Side-chain substitutions in a minibinder against archaeal ribosomal protein uL13

The target is the archaeal large ribosomal subunit protein uL13.

Target sequence: MTIIDGKNLKLGRLASNVAKRALEGEEIIIINSEKCVVTGNKKSVIKDKREMRQIGTRYKGPFLPKRADRIVKRAIRGMLPYKRKRGREAMARIRTHIGIPEEFVEQAKNAETVEEADLGVVLKKNYITIERLSREEGYE

Starting minibinder: GEEELFQRTLRLVEMNFDGFDPDKFRKAHAQESDEVIDAIALLFAFGPRTKEEAIKILREVAREMENQ

Here is the predicted structure of the unmutated complex.
Amino acid sequence: MTIIDGKNLKLGRLASNVAKRALEGEEIIIINSEKCVVTGNKKSVIKDKREMRQIGTRYKGPFLPKRADRIVKRAIRGMLPYKRKRGREAMARIRTHIGIPEEFVEQAKNAETVEEADLGVVLKKNYITIERLSREEGYE
Amino acid sequence: GEEELFQRTLRLVEMNFDGFDPDKFRKAHAQESDEVIDAIALLFAFGPRTKEEAIKILREVAREMENQ
């Protein structure tokens, strides 16, 4: 069982890393999922969310979850062969949480990061947290 | 330009629908920008039901990326 701190991790890079490890049999718990980030111009990211929702409404999907932890988990699902048994088994090995659940507080002290996903300190890089994206509807 | 960016991004999306190989997917991911990969992850979080639906969304997103 591996605990990953999602804070300041780029959603796409994190999801790709976790998907591979879960396929290989690793059980992974992601804490602070709401503090994952989506990089890019903030207006463009919000516009993309709006357009995805519009397409979904016309055809009765797709639908973005309201909870940030479910957004992260669904992004990972999209990087798994979920139509096959091994993909569904890998998905079952992945758990995502808002903040740090009480049951994992002690283990979270040694939570690892995913260096390839770490946003780092980049003042010129635009981003929005999953927490903010899940709350905002077309603003900022 | 726009068509080249779209084709590279489309390849990543199609790998999900057409038979997923995680090593090939990760290798292709490493060659793209964070913004592209995060946009694809967000697309997957919405859960498009068909490849055609995903391609429609992706084409519009790719056009917006070119205009930034």
């Amino acid at each position: 069982m591996t605990i990953i701190d999602g804070k300041n991790l780029k959603l796409g890079r994190l999801a790709s890393n976790v998907a591979k490890r879960a396929l290989e049999g690793e059980e992974i718990i992601i804490i602070n999922s709401e503090k994952c980030v989506v990089t890019g111009n903030k207006k463009s990211v919000i516009k993309d969310k709006r357009e995805m929702r519009q397409i979904g409404t016309r055809y009765k999907g797709p639908f973005l979850p309201k909870r940030a932890d479910r957004i992260v988990k669904r992004a990972i699902r999209g990087m798994l062969p979920y139509k096959r048994k091994r993909g569904r088994e890998a998905m079952a090995r992945i758990r995502t949480h808002i903040g740090i659940p009480e049951e994992f507080v002690e283990q979270a002290k040694n939570a690892e990061t995913v260096e390839e996903a770490d946003l780092g300190v980049v003042l010129k890089k635009n981003y929005i947290t999953i927490e903010r994206l899940s709350r905002e509807e077309g603003y900022e | 330009g726009e068509e080249e960016l779209f084709q590279r991004t489309l390849r990543l999306v199609e790998m999900n629908f057409d038979g997923f190989d995680p090593d090939k997917f990760r290798k292709a991911h490493a060659q793209e920008s964070d913004e592209v990969i995060d946009a694809i992850a967000l697309l997957f979080a919405f859960g498009p039901r068909t490849k055609e639906e995903a391609i429609k969304i992706l084409r519009e997103v790719a056009r917006e990326m070119e205009n930034q």

All structures here are computed models of the complex, and every binding outcome is a prediction drawn from them rather than a measurement.

Design 1. L43F and G47I together rank lower than the starting sequence, which remains the template, the best design so far. Binder Phe43 packs against target Met52, which leucine only grazed, while Ile47 finds little to touch and binder Ile57 loses Met52. A branched residue may suit this loop less well than glycine, but the substitutions are not tested separately.

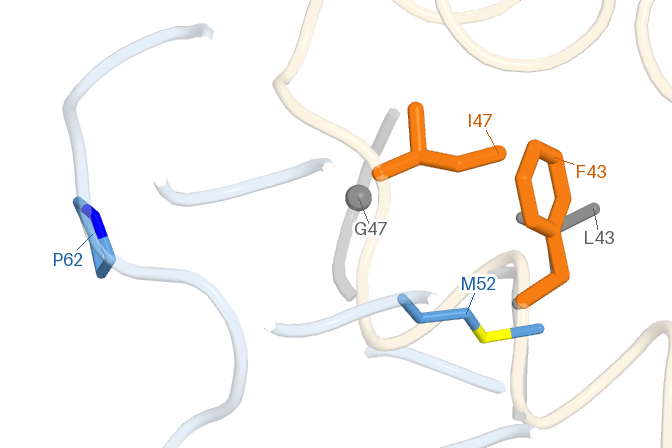
G47I and L43F near target Met52 and Pro62, with old side chains in gray, new ones in orange and target residues in blue. Each close-up shows one of several predicted models, with close polar atoms joined by dashes; some don't hold up in repeat predictions, and the text doesn't count them.

Design 2. With D34M and E53N, predicted affinity falls sharply. In the template, Asp34 forms salt bridges with target Lys10, Arg13 and Lys125, and Glu53 rests on target Pro62. The variant cannot be placed reliably, so its contacts are unknown. Removing the acid from that basic cluster is the likelier cause.

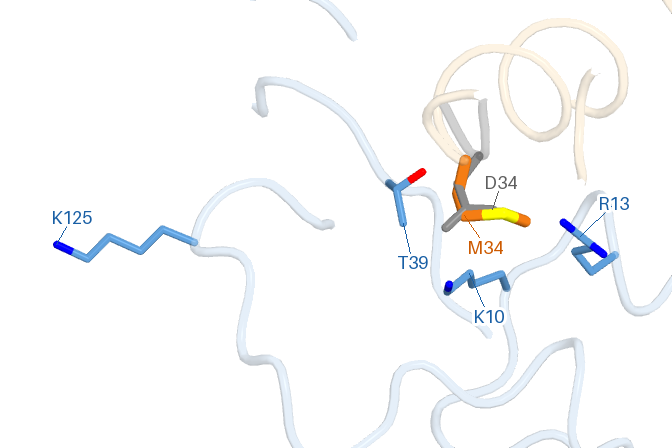
D34M with target Lys10, Arg13, Thr39 and Lys125.

Design 3. F44H leaves predicted affinity about the same, and the template keeps Phe44. This helix 3 residue lies on target Gly78 and Met79, whereas histidine contacts Ala75 and Gly78 and hydrogen bonds to the Gly78 backbone. The polar contact may offset the lost methionine packing.

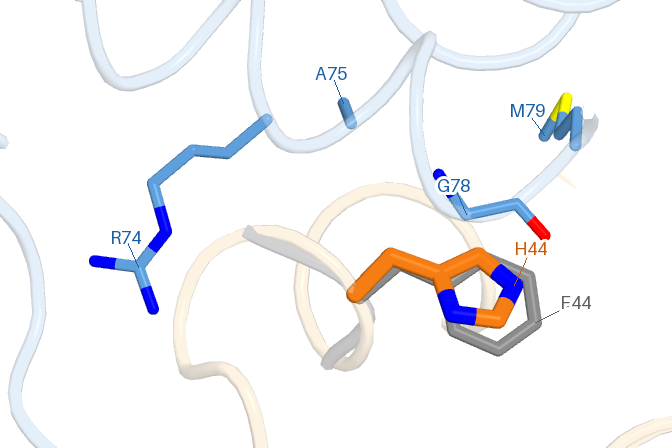
F44H beside target Ala75, Gly78 and Met79.

Design 4. I57V, in helix 4, ranks level with the template and is not kept. Isoleucine reaches target Met52 and Ile55, while the shorter valine retains only Met52, suggesting that the Ile55 contact adds little.

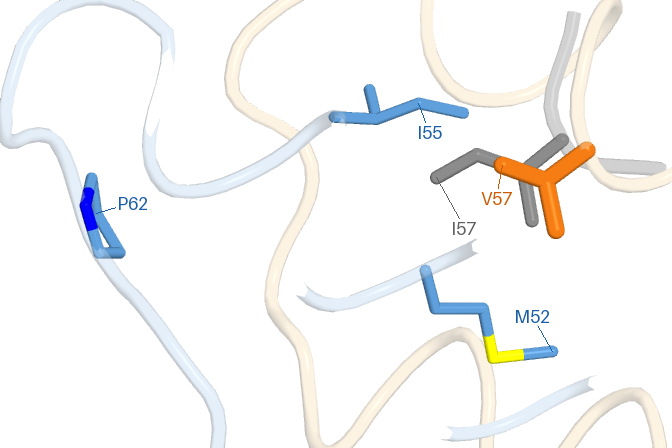
I57V with target Met52, Ile55 and Pro62.

Design 5. Combining E35M and I37A in helix 3 increases predicted affinity greatly, and this becomes the template. Binder Glu35 leaned on target Thr39; Met35 hydrogen bonds to it through the backbone and packs against target Gly40. Binder Ala37 largely gives up isoleucine's contact with target Gly12 and Arg13, while binder His29 gains Gly12 and binder Leu42 gains target Met52. Less bulk at position 37 may let the helix seat better, though neither substitution is tested alone.

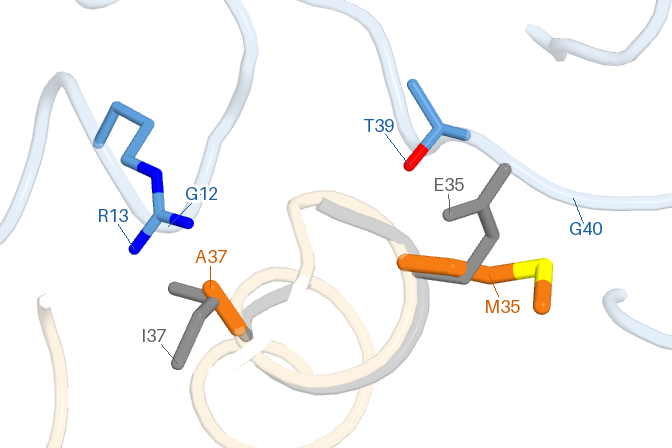
E35M and I37A with target Gly12, Arg13, Thr39 and Gly40.

Design 6. E64D makes no appreciable difference to the ranking, so the template stands. The shorter acid in helix 4 keeps the salt bridge to target Lys47 and adds packing with target Ser44 and Asp48. Repulsion from Asp48 may cancel any gain.

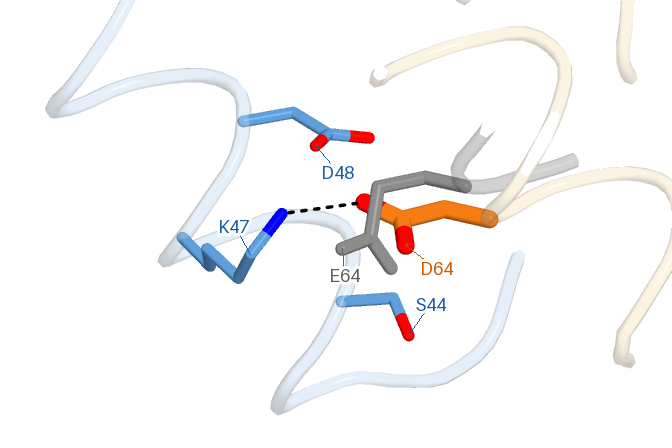
E64D near target Ser44, Lys47 and Asp48.

Design 7. F25I with E64K ranks far lower. In helix 2, Ile25 loses the hold that phenylalanine had on target Met79, and binder Phe20 comes away from target Met79, Leu80 and Pro81. Binder Lys64 switches salt-bridge partner from target Lys47 to Glu51. The lost hydrophobic packing looks more costly, although either substitution could contribute.

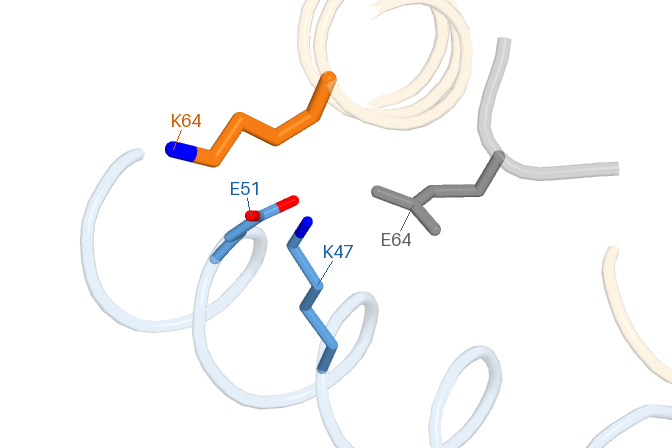
E64K with target Lys47 and Glu51, the old binder superimposed on the new pose.

Design 8. After F20K, predicted affinity decreases. The phenylalanine in this binder loop covers target Met79, Leu80 and Pro81, while lysine only brushes target Arg84. A new backbone hydrogen bond from binder Gly19 to Arg84 apparently cannot replace a ring on that nonpolar patch.

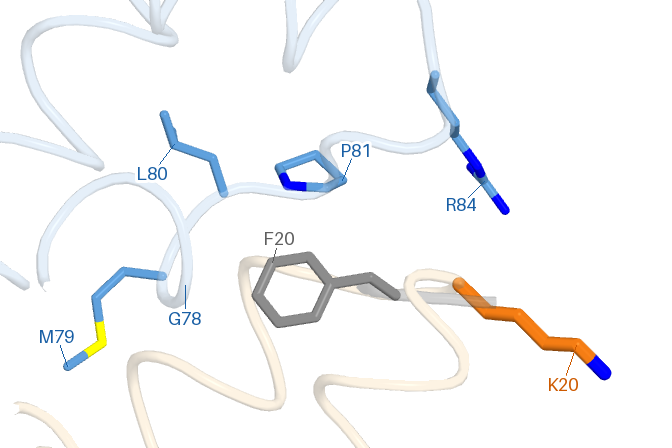
F20K with target Met79, Leu80, Pro81 and Arg84.

Design 9. The pair L43I and E53Y ranks lower. Binder position 43 still scarcely reaches target Met52, while Tyr53 packs against target Ile55 and Tyr59, where glutamate made only glancing contact with Ile55 and Pro62. Binder Leu42 loses target Met52 and Leu133, so the added packing may come at the expense of helix 3.

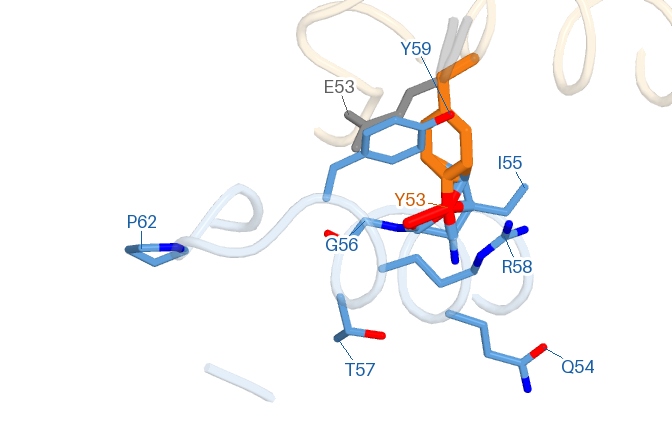
E53Y near target Ile55, Tyr59 and Pro62.

Design 10. A30P causes a steep fall in predicted affinity. Either residue only skims target Arg13, but proline lacks a backbone NH and probably distorts helix 2. Binder Pro22 and Asp23 gain contact with target Lys20, while binder Asn16, Phe20 and His29 lose target Gly78, Pro81 and Gly12, respectively.

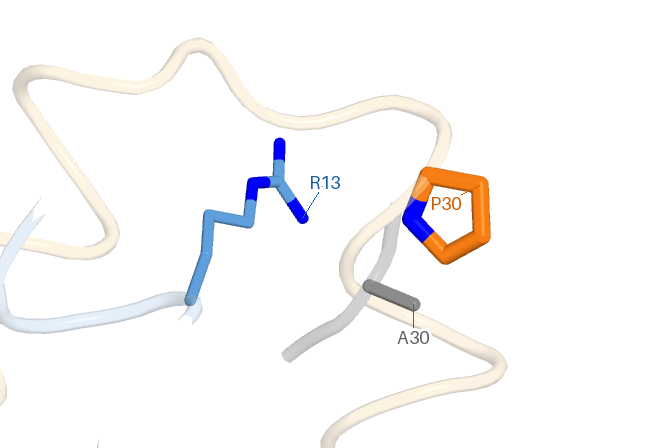
A30P beside target Arg13.

Design 11. With E53K and Q68M, predicted affinity falls. Both positions had only marginal contacts; now binder Lys53 lies against target Tyr59, and the terminal Met68 against target Ser44. Binder Leu42 loses target Met52 and binder Phe46 loses target Lys49, which may outweigh those gains.

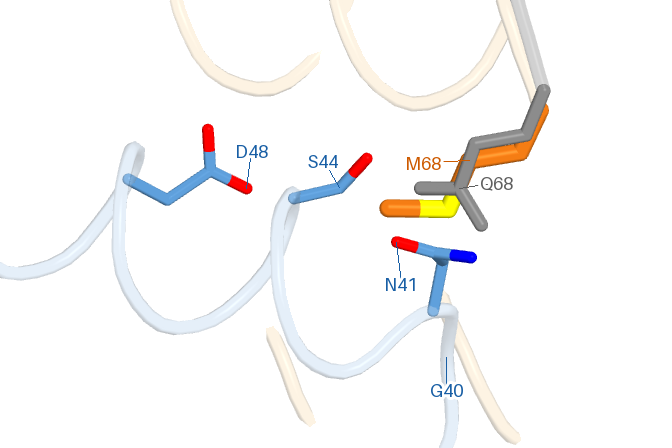
Q68M with target Gly40, Asn41, Ser44 and Asp48.

Design 12. A30Y ranks far lower than the template. Unlike alanine, tyrosine makes a backbone hydrogen bond to target Arg13 and packs against target Ser16. However, the binder shifts, and its His29 leaves target Gly12 and Met79. Together with the proline result, this suggests that position 30 needs a small, helix-friendly residue.

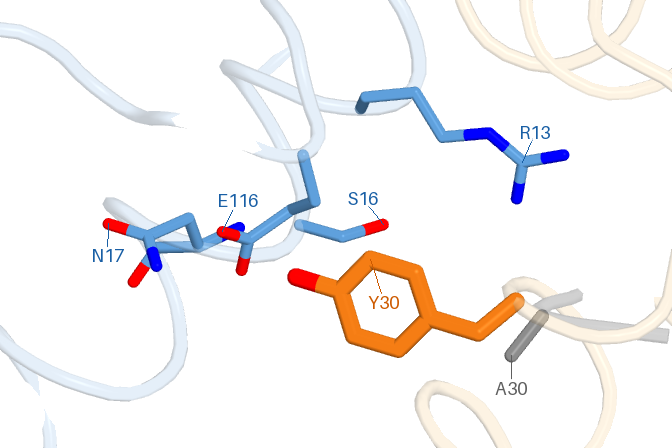
A30Y with target Arg13, Ser16, Asn17 and Glu116.

Design 13. Predicted affinity holds steady with M35T, and Met35 stays. Threonine gives up the backbone hydrogen bond to target Thr39 and the packing against Gly40, so those contacts appear dispensable.

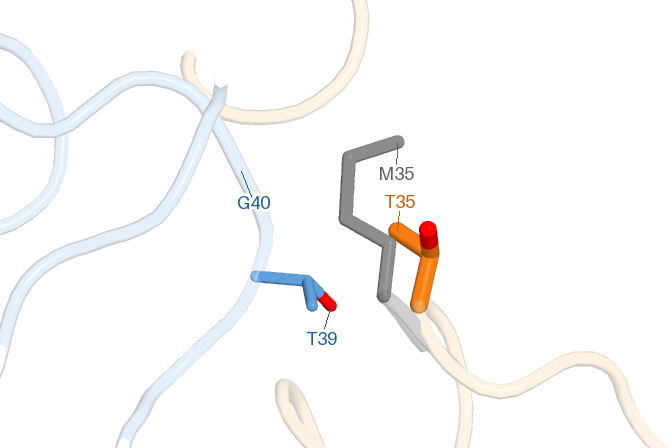
M35T beside target Thr39 and Gly40.

Design 14. M35D also ranks about the same and is not carried forward. Aspartate hydrogen bonds to target Thr39 and the Gly40 backbone in place of methionine's contacts. Such different side chains doing equally well at position 35 hints that I37A supplies much of the gain in design 5.

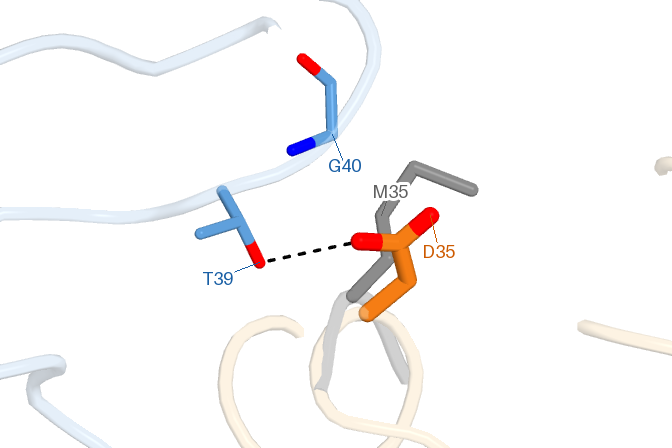
M35D beside target Thr39 and Gly40.

Design 15. F46D, at the end of helix 3, decreases predicted affinity. Phenylalanine nestles among target Lys49, Met52, Arg53, Phe63 and Leu64. Aspartate keeps only Leu64, adding a hydrogen bond to its backbone. A short, charged group probably leaves this largely nonpolar pocket underfilled.

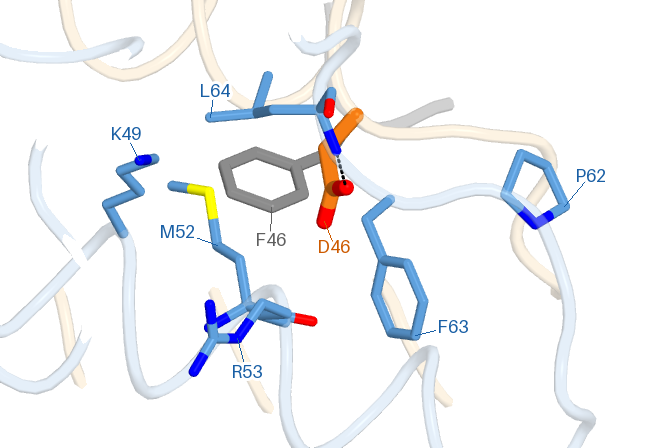
F46D among target Lys49, Met52, Arg53, Phe63 and Leu64.

Design 16. With F46Y, predicted affinity rises, giving a new template. Tyrosine retains most of phenylalanine's packing, trades target Arg53 for Pro62, and hydrogen bonds to the backbone of target Lys49. The likely benefit is a ring that still fills the pocket while offering a hydroxyl.

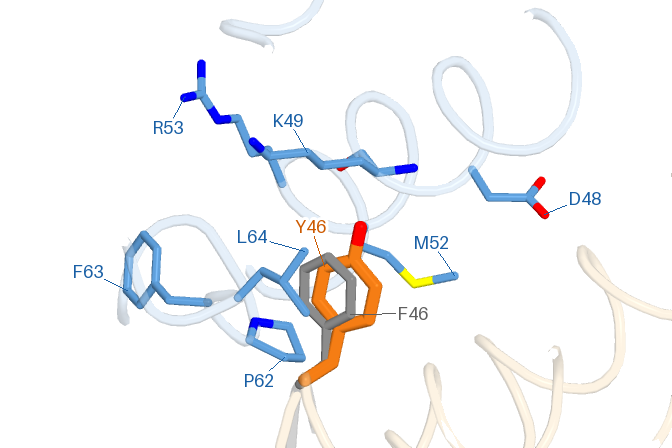
F46Y among target Lys49, Met52, Pro62, Phe63 and Leu64.

Design 17. L43V ranks higher and becomes the template. Neither residue at this helix 3 position makes a lasting target contact, so the effect is probably indirect. Binder Ser33 gains a backbone hydrogen bond to target Arg13, and binder Ala37 settles onto target Gly12 and Arg13. Meanwhile binder His29 loses Gly12, and binder Asp34 and Met35 lose backbone bonds to target Thr39. This exchange does not clearly explain the gain.

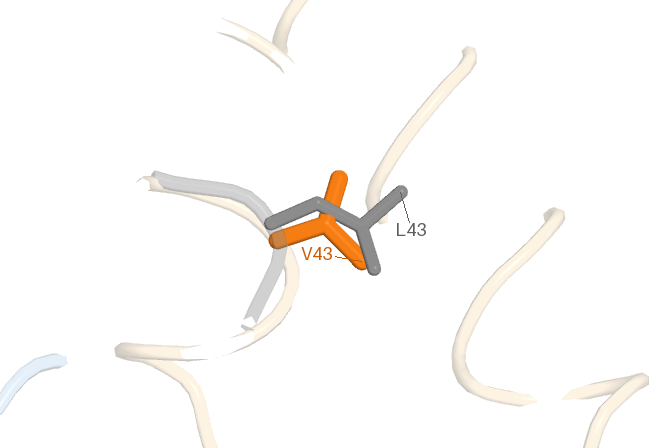
L43V, with no target residue near enough to draw.

Design 18. When A37V is paired with D38N, predicted affinity decreases. Valine touches target Gly12 and Arg13 as alanine did. Binder Asn38 still bonds to target Thr39 but loses aspartate's hydrogen bonds to the backbone of target Leu11 and Gly12, and binder His29 and Ser33 lose theirs to Arg13. A carboxylate probably suits those backbone NH groups better, though bulk at position 37 may also matter.

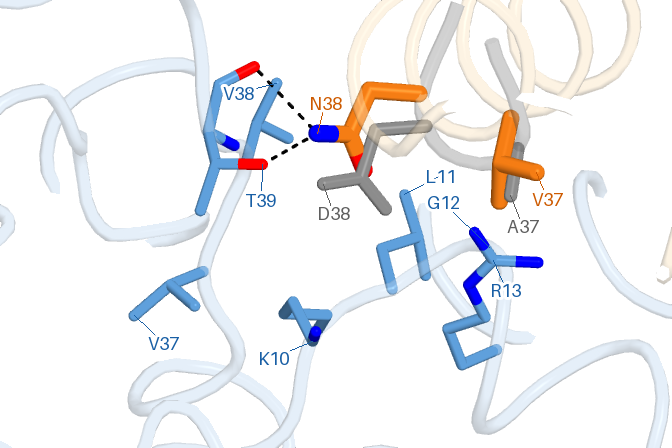
D38N and A37V with target Leu11, Gly12, Arg13, Val38 and Thr39.

The best overall is design 17, which carries E35M, I37A, L43V and F46Y. It ranks far higher than the start, and its interface is modeled with confidence.

Final sequence: GEEELFQRTLRLVEMNFDGFDPDKFRKAHAQESDMVADAIALVFAYGPRTKEEAIKILREVAREMENQ

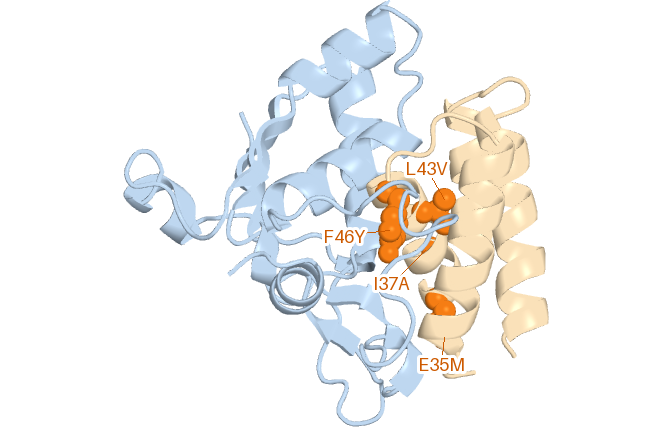
The final complex, with the target in pale blue, the binder in pale orange and side chains that differ from the start as orange spheres.

Against this target, the predictions favor a binder whose helix 3 is anchored by acids at one end and a ring at the other. Binder Asp34 faces target Lys10, Arg13 and Lys125, and binder Asp38 meets the backbone of target Leu11, Gly12 and Thr39, although each acid is only tested alongside another substitution. Position 46 does best with an aromatic, preferably tyrosine, against target Pro62, Phe63 and Leu64. Binder Phe20 and Phe25 supply hydrophobic cover for the patch around target Met79.

The models also prefer compact residues nearby: alanine at binder positions 30 and probably 37, and valine at 43. Position 35 is permissive, and His44, Val57 and Asp64 are tolerated. They disfavor proline or a bulky ring at 30, charged replacements for the rings at 20 and 46, and designs that neutralize Asp34 or Asp38. Extra contacts from positions 53 and 68 bring no predicted gain in the combinations tried, where packing along helix 3 is lost.